# Tuning a nanobody against a DUF6873 protein

The target was a DUF6873 domain-containing protein from an Omnitrophica bacterium.

Target sequence: MENNIENIRARHMRVNQGYVKCSIIPVDDRRIITSDKGIKTAWEKAGGIALFVRPGNIKLPGYKTGFIGGTAGVTDKQVLFAGNLRMHPDAKAIRNFIKKSGKGIVELYNGPLYDVGTILLSKA

Starting nanobody, numbered sequentially along its chain: DVQLVESGGGLVQAGGSLGLSCAASGTTSNFISVGWYRQAPGKQREMVATSFRFGGTVYADSAKGRFTISRDNAKNTVYLQMNSLKPEDTAVYYCNYYSVSSSGRLENYWGQGTQVTVSS

Folding the sequences together gives this model.
Amino acid sequence: MENNIENIRARHMRVNQGYVKCSIIPVDDRRIITSDKGIKTAWEKAGGIALFVRPGNIKLPGYKTGFIGGTAGVTDKQVLFAGNLRMHPDAKAIRNFIKKSGKGIVELYNGPLYDVGTILLSKA
Amino acid sequence: DVQLVESGGGLVQAGGSLGLSCAASGTTSNFISVGWYRQAPGKQREMVATSFRFGGTVYADSAKGRFTISRDNAKNTVYLQMNSLKPEDTAVYYCNYYSVSSSGRLENYWGQGTQVTVSS
């Protein structure tokens, strides 16, 4: 299970590595949230647990919608969102899925989710 | 520890401009985002602008086109340039940093705030 995200990335690297990064929140070693049904299927075949969420309802200036992966950063303890989940149609499912991982949720502000490209989280 | 000090607030006429700054001291090398929030009397604190260290910038709809967040990383200072000010922009403005602790927890830091008053 430890390298299942890397296995998904390896299968998609020949086609679209950037798309895989944008399409996934890697909640933990077993759990991903994705807006791509193919990624969900591949992850589950590899023994992981995946939540499919509807694409859309994510702000990205200059585009119709952003991607879920660009809205969130993940630490060992928490998932941080650029915005508030209540504006996403799958908010309840997302909160429950992250809760099952044992992680908390930090929502930076009360507004729609924004795809900010990358939220990199590193320890001090 | 991170300590934040806002400055630049004051009284300004409607249609005017004002620049806010937030000087950060302490360990800021692991920051994730810096932002400006505001709170008017009797209202909840709301985000005005947030800048992510390695990502994009988010503005509240009320601020878009009028306000600009920027950073000077060498001085550990974040700015908010506010143009075309309206009386409804009257609030205490707060600087906010998010960082990750050595234990992997998200921590946020707030300054004491600076008052902005826009007269009609």

Every structure and every gain, loss or tie described here was computed, not measured.

## Step 1: Positions 32 and 54

The nanobody received two substitutions: I to V at position 32 in CDR1 and F to H at position 54 in CDR2. I32 had rested against target L121, and F54 against target L120.

Together they were expected to enhance affinity, and this variant became the parent. Both new residues kept those contacts, and binder L106 also reached target L121. Smaller side chains may have let the surfaces settle together, though neither substitution was tested alone.

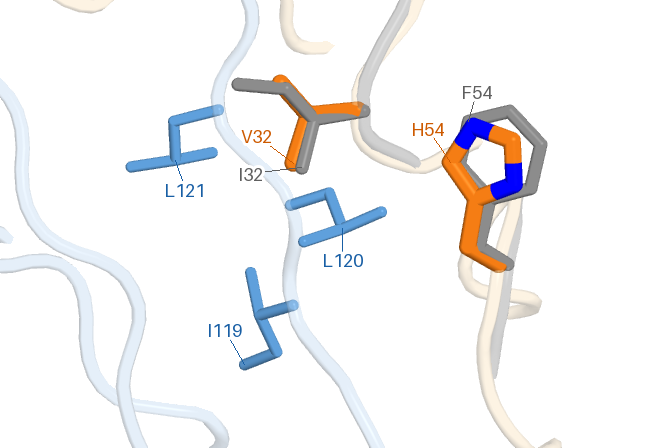
I to V at position 32 and F to H at position 54, with old side chains gray, new ones orange, and target I119, L120 and L121 blue. Dashes in these pictures mark polar contacts in a single prediction; the text goes by what most predictions agree on, which may be fewer bonds.

## Step 2: Position 106

Next came L to H at position 106 in CDR3. The leucine had nestled among target Q78, L80, V106 and L121, with its backbone hydrogen-bonded to Q78.

Histidine was expected to reduce affinity sharply, so the parent stayed. The variant could not be placed reliably on the target. A polar imidazole probably suited this largely hydrophobic patch poorly.

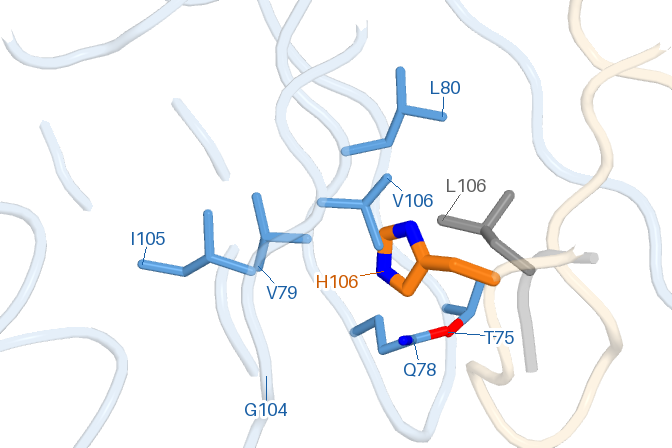
L to H at position 106, overlaid on the parent's pose near target Q78, L80 and V106.

## Step 3: Positions 55 and 59

This step paired G to K at position 55 with Y to T at position 59, both in CDR2. G55 had only grazed target V116 and T118, as Y59 had target Y114.

The pair was expected to reduce affinity and was dropped. Neither new residue made a lasting contact. Binder H54 shifted from target L120 to T118 and bonded to the V116 backbone, while binder G56 lost its own bond to V116 and binder L106 left target L121. Replacing a flexible glycine may have distorted the loop.

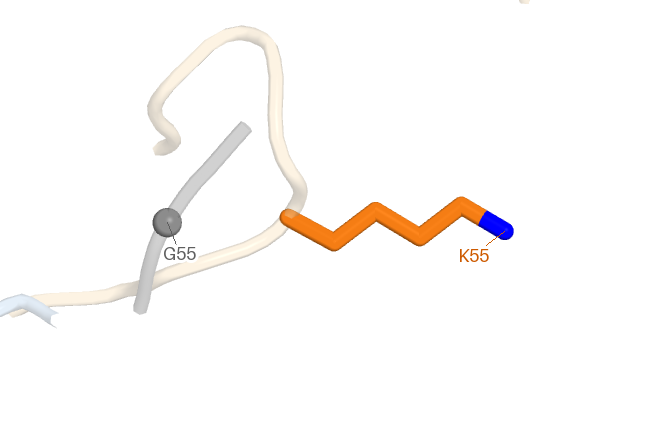
G to K at position 55, with the parent overlaid on the new pose and no target residue close enough to draw.

## Step 4: Position 52

The substitution was F to M at position 52 in CDR2, where the ring had lain against target A82, L108, V116 and I119.

Methionine was expected to reduce affinity, and phenylalanine stayed. The new side chain lost A82 but kept the other partners. Although hydrophobic, a thin, flexible chain probably filled this site less well than a flat ring.

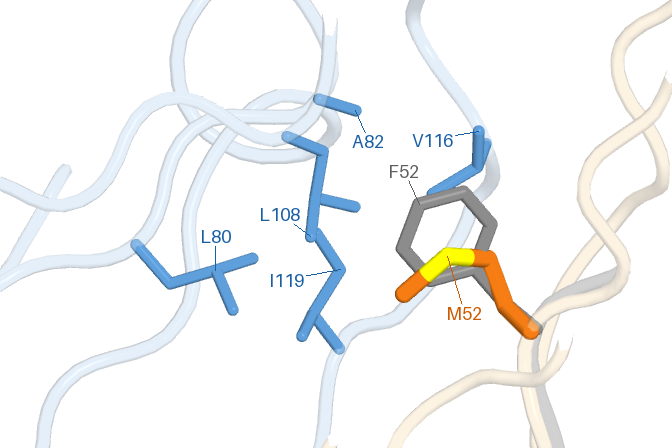
F to M at position 52, among target A82, L108, V116 and I119.

## Step 5: Position 106

Back in CDR3, L to M at position 106 replaced the leucine that touched target Q78, L80, V106 and L121.

Predicted affinity was essentially unchanged, and the parent was retained. Methionine preserved the hydrophobic contacts and the backbone bond to target Q78, while binder R105 took over the packing against Q78. The patch seemed to accept another nonpolar chain of similar size.

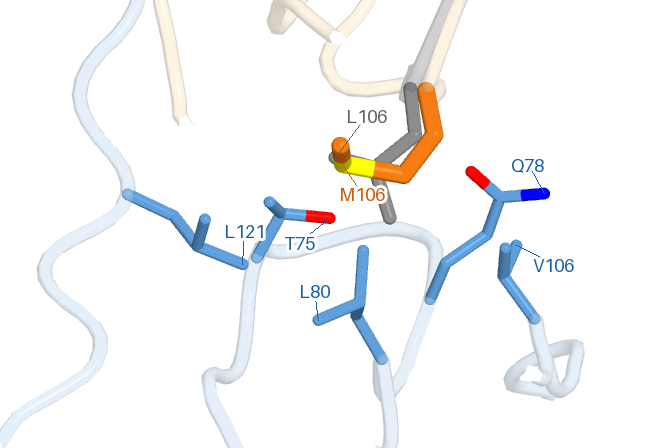
L to M at position 106, beside target Q78, L80, V106 and L121.

## Step 6: Positions 52 and 58

Here CDR2 received F to V at position 52 and V to I at position 58. F52 had covered target A82, L108, V116 and I119, while V58 had leaned on target Y109 and Y114.

The combination was expected to reduce affinity and was discarded. V52 no longer reached A82 or L108, although I58 added a contact with target V116. The extra carbon at position 58 probably could not make up for the missing ring.

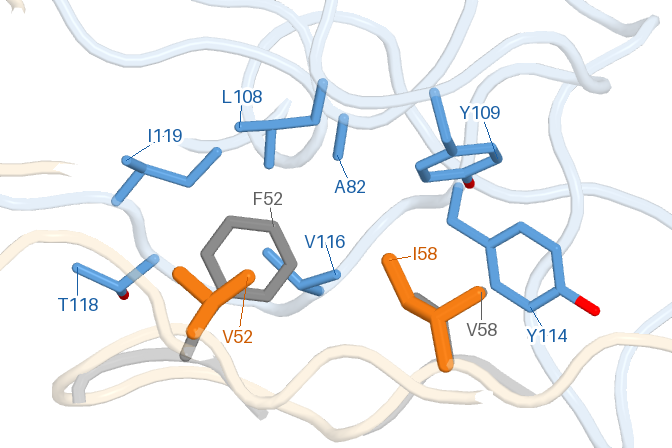
F to V at position 52 and V to I at position 58, with target A82, L108, Y109, Y114, V116 and I119.

## Step 7: Positions 52 and 56

F to Y at position 52 came with G to Y at position 56. F52 had occupied its hydrophobic site around target A82 and I119, and G56 had shared a backbone-to-backbone hydrogen bond with target V116.

A large reduction in affinity was expected, so neither was kept. Y52 lost A82 and I119, and Y56 touched V116 without the hydrogen bond. Binder H54 left target L120 and bonded to the V116 backbone, and binder V58 lost target Y109. A buried hydroxyl, bulk in place of glycine, or both could have been responsible.

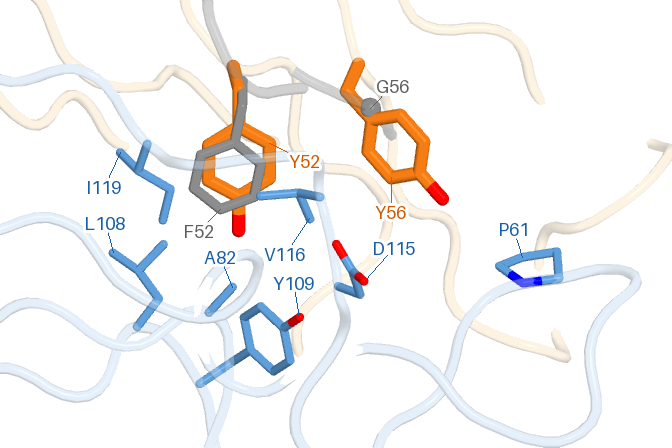
F to Y at position 52 and G to Y at position 56, near target A82, L108, V116 and I119.

## Step 8: Position 106

This step made a single substitution, L to Y at position 106, where leucine had contacted target Q78, L80, V106 and L121.

Tyrosine was expected to enhance affinity, and the variant became the new parent. Y106 kept the backbone bond to target Q78, lay against T75, Q78, L80 and V106, and added a hydrogen bond to the backbone of target G73. Its ring probably satisfied the hydrophobic patch while its hydroxyl reached a polar partner.

Elsewhere, binder H54 moved from target L120 to T118 and L121, binder Y98 gained target L80, and binder V32 and V100 lost target L121.

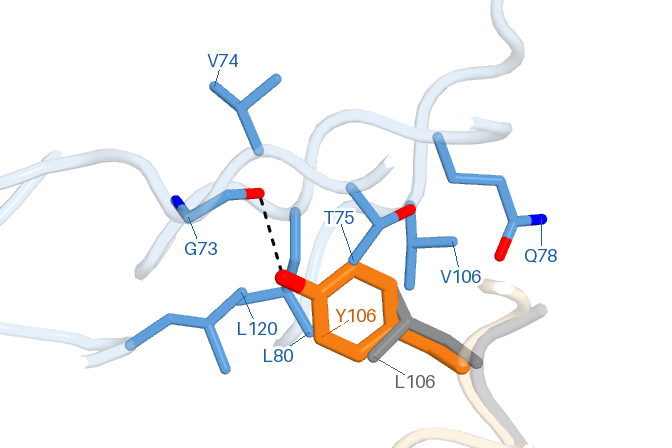
L to Y at position 106, with target G73, T75, Q78, L80 and V106.

## Step 9: Position 106

Y to R at position 106 exchanged the tyrosine that bonded to target G73 and rested on T75, Q78, L80 and V106.

Arginine was expected to reduce affinity greatly, and tyrosine stayed. No dependable binding arrangement emerged. Arginine can also donate hydrogen bonds, but burying its charge beside target L80 and V106 was probably costly.

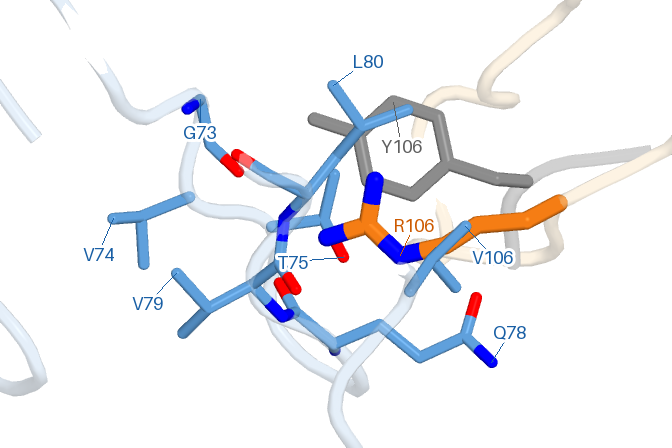
Y to R at position 106, superimposed on the parent's pose near target G73, L80 and V106.

## Step 10: Positions 54 and 55

Two CDR2 neighbors changed: H to Y at position 54 and G to L at position 55. H54 had touched target T118 and L121, while G55 had no consistent partner.

These substitutions were expected to reduce affinity markedly and were set aside. The modelled complex was too uncertain for contacts to explain why, though two larger side chains may have crowded the turn.

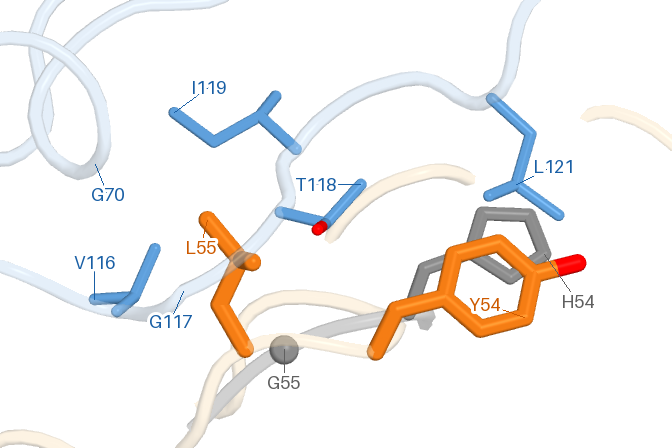
H to Y at position 54 and G to L at position 55, overlaid on the parent's pose near target V116, T118 and L121.

## Step 11: Positions 98 and 105

In CDR3, Y to L at position 98 accompanied R to W at position 105. Y98 had contacted target L80, V106 and L108, and R105 had lain along target K77 and Q78.

The pair was expected to enhance affinity, and both entered the parent. L98 kept L80 and L108 but lost target V106, W105 kept K77 and Q78, and binder V100 lost target T75. With no new contacts to explain the gain, the cause was unclear. Removing a positive charge beside K77 may have helped, or leucine may have fitted more comfortably.

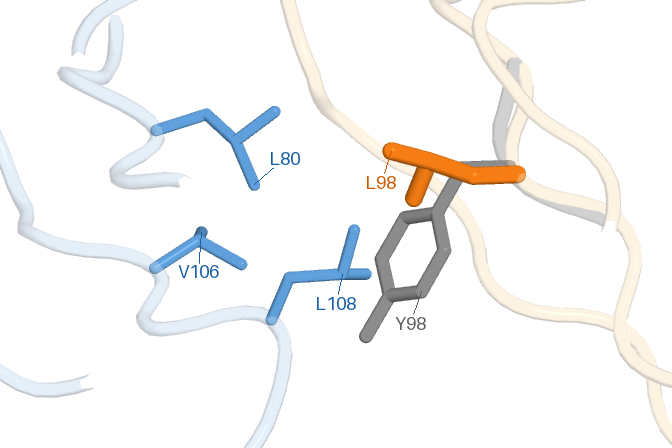
Y to L at position 98, facing target L80, V106 and L108.

## Step 12: Positions 54 and 56

This step combined H to Q at position 54 with G to M at position 56. H54 had sat against target T118 and L121, and G56 had bonded to the backbone of target V116.

The expected effect was reduced affinity, so the parent stood. Q54 hydrogen-bonded to the backbones of V116 and T118, but M56 merely touched V116. A backbone bond that the parent now made between binder G55 and target T118 also disappeared. The new bonds apparently did not compensate for the lost backbone pairing.

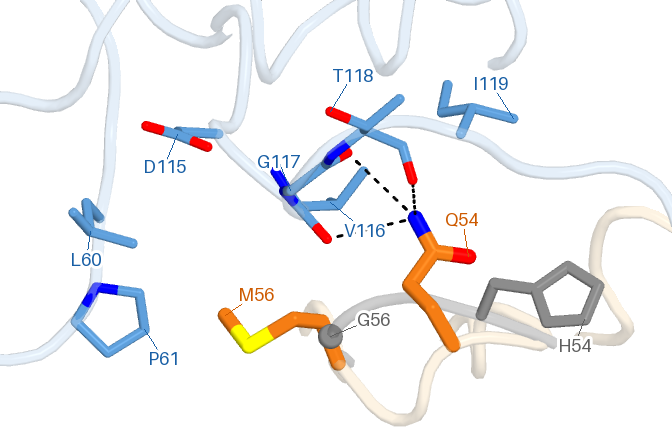
H to Q at position 54 and G to M at position 56, alongside target V116, G117 and T118.

## Step 13: Position 105

W to L at position 105 replaced the indole lying against target K77 and Q78.

The substitution was expected to leave affinity about the same, and tryptophan was retained. Leucine touched the same residues, suggesting that a large aromatic ring was unnecessary here.

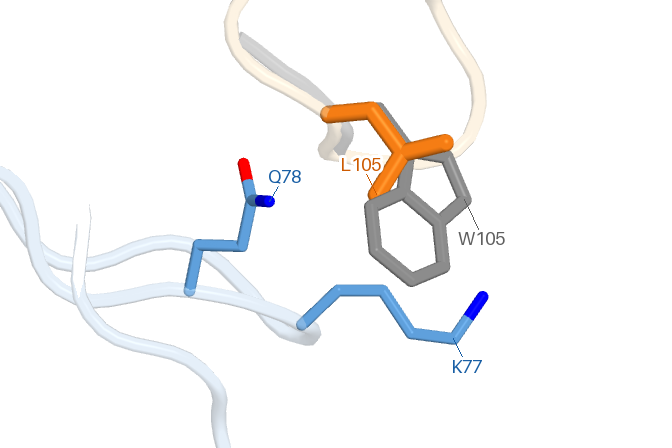
W to L at position 105, next to target K77 and Q78.

## Step 14: Positions 105 and 106

W to D at position 105 was paired with Y to T at position 106. W105 had flanked target K77 and Q78, while Y106 had covered the L80 patch and bonded to target G73 and Q78.

A steep reduction in affinity was expected, and the variant was dropped. D105 formed a salt bridge with K77, but T106 touched only target L80 and V106 and lost the hydrogen bonds. Binder G55 also lost its bond to target T118, binder H54 slid back to target L120, and binder V32 regained target L121. An exposed salt bridge probably could not repay these losses.

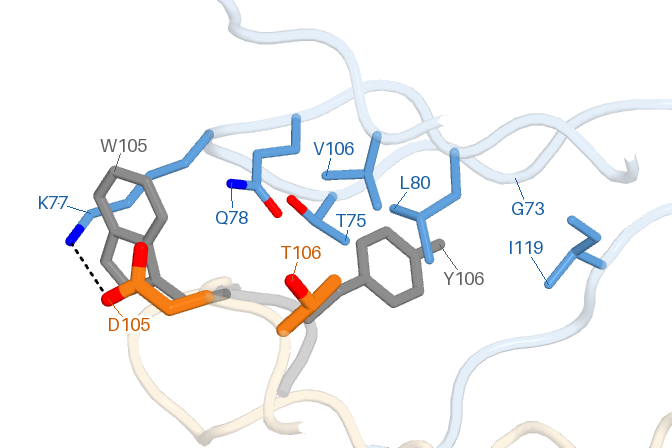
W to D at position 105 and Y to T at position 106, with target G73, K77, Q78, L80 and V106.

## Step 15: Positions 55 and 104

The substitutions were G to E at position 55 in CDR2 and G to H at position 104 in CDR3. Through their backbones, G55 had bonded to target T118 and G104 to target T75.

Together they were expected to reduce affinity severely, and neither was carried forward. The nanobody's placement was unreliable, leaving no contacts to interpret. Either turn may have needed backbone angles that glycine adopts most easily.

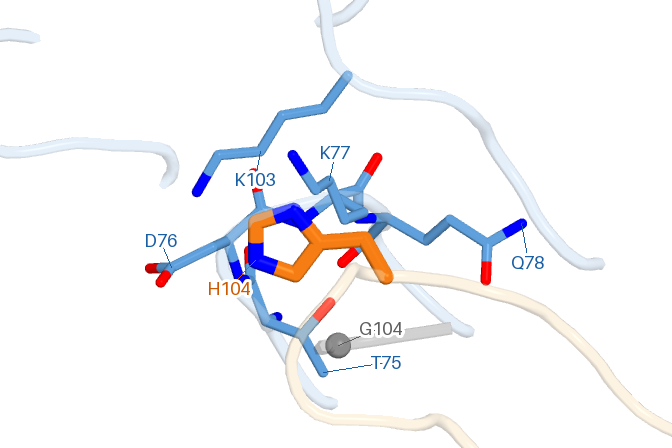
G to H at position 104, laid over the parent's pose near target T75, D76 and K77.

## Step 16: Positions 52 and 106

F to W at position 52 was combined with Y to R at position 106. F52 had contacted target A82, L108, V116 and I119, and Y106 had spanned the target from G73 to L80 and V106.

This variant was expected to reduce affinity strongly and was not kept. It gave no trustworthy pose. Arginine alone had done similar damage in step 9, so the tryptophan's effect could not be judged.

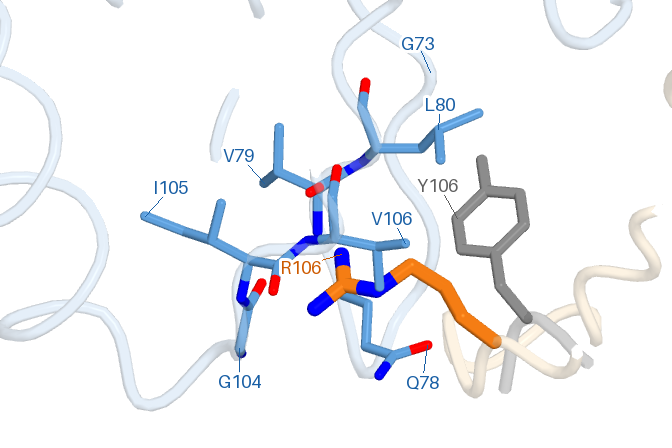
Y to R at position 106, placed on the parent's pose beside target G73, Q78, L80 and V106.

## Step 17: Positions 104 and 106

CDR3 received G to L at position 104 and Y to W at position 106. G104 had hydrogen-bonded to target T75, and Y106 to target G73 and Q78.

The expectation was greatly reduced affinity, and the parent remained. No convincing complex was predicted. Leucine may have strained the turn, or tryptophan, bulkier and lacking a hydroxyl, may have fitted the tyrosine's site poorly.

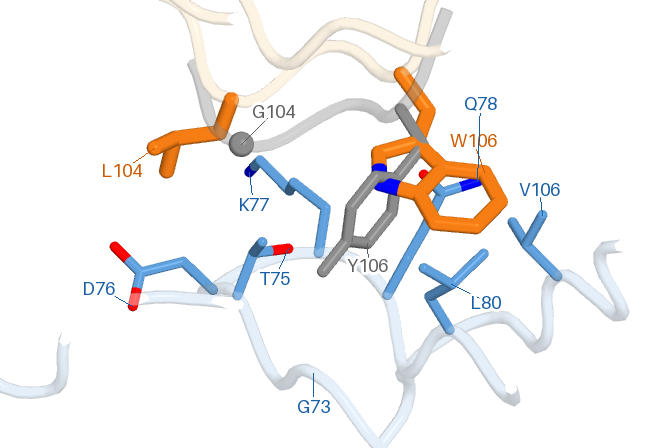
G to L at position 104 and Y to W at position 106, overlaid on the parent's pose near target G73, T75, Q78 and L80.

## What this target wants from a binder

The best design came from step 11 and differed from the start at V32, H54, L98, W105 and Y106. Together these substitutions were expected to enhance affinity greatly, and the interface was predicted with confidence.

Final sequence: DVQLVESGGGLVQAGGSLGLSCAASGTTSNFVSVGWYRQAPGKQREMVATSFRHGGTVYADSAKGRFTISRDNAKNTVYLQMNSLKPEDTAVYYCNYLSVSSSGWYENYWGQGTQVTVSS

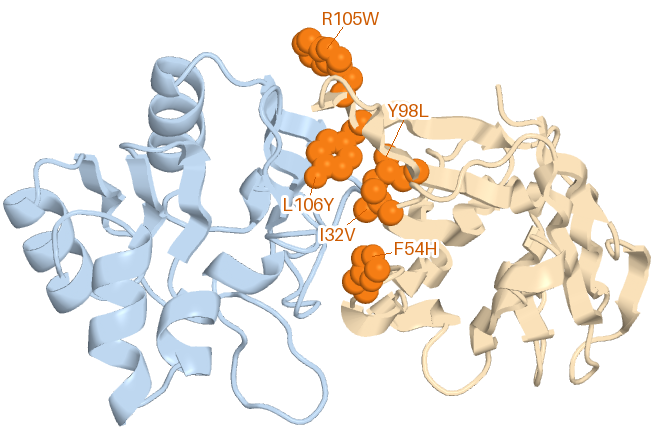
The final complex, with the target pale blue, the nanobody pale orange, and side chains that differ from the start as orange spheres.

The predictions favored two aromatic anchors on the binder. Phenylalanine at position 52 covered target A82, L108, V116 and I119, and every variant that replaced it fared worse. Tyrosine at position 106 combined packing against target L80 and V106 with a hydrogen bond to G73. Leucine and methionine were workable there, while histidine and arginine were strongly disfavored.

Around these anchors, the favored design kept glycines at binder positions 55, 56 and 104, whose backbones bonded to target T118, V116 and T75, respectively. Every variant that replaced one had lower predicted affinity, although each also carried a second substitution. Position 105 did equally well with tryptophan or leucine beside target K77, while V32, H54 and L98 appeared in improvements only as members of pairs.

Overall, the predictions favored filling both hydrophobic patches and preserving the backbone hydrogen bonds, while avoiding smaller anchors, buried charge and bulk in the glycine turns.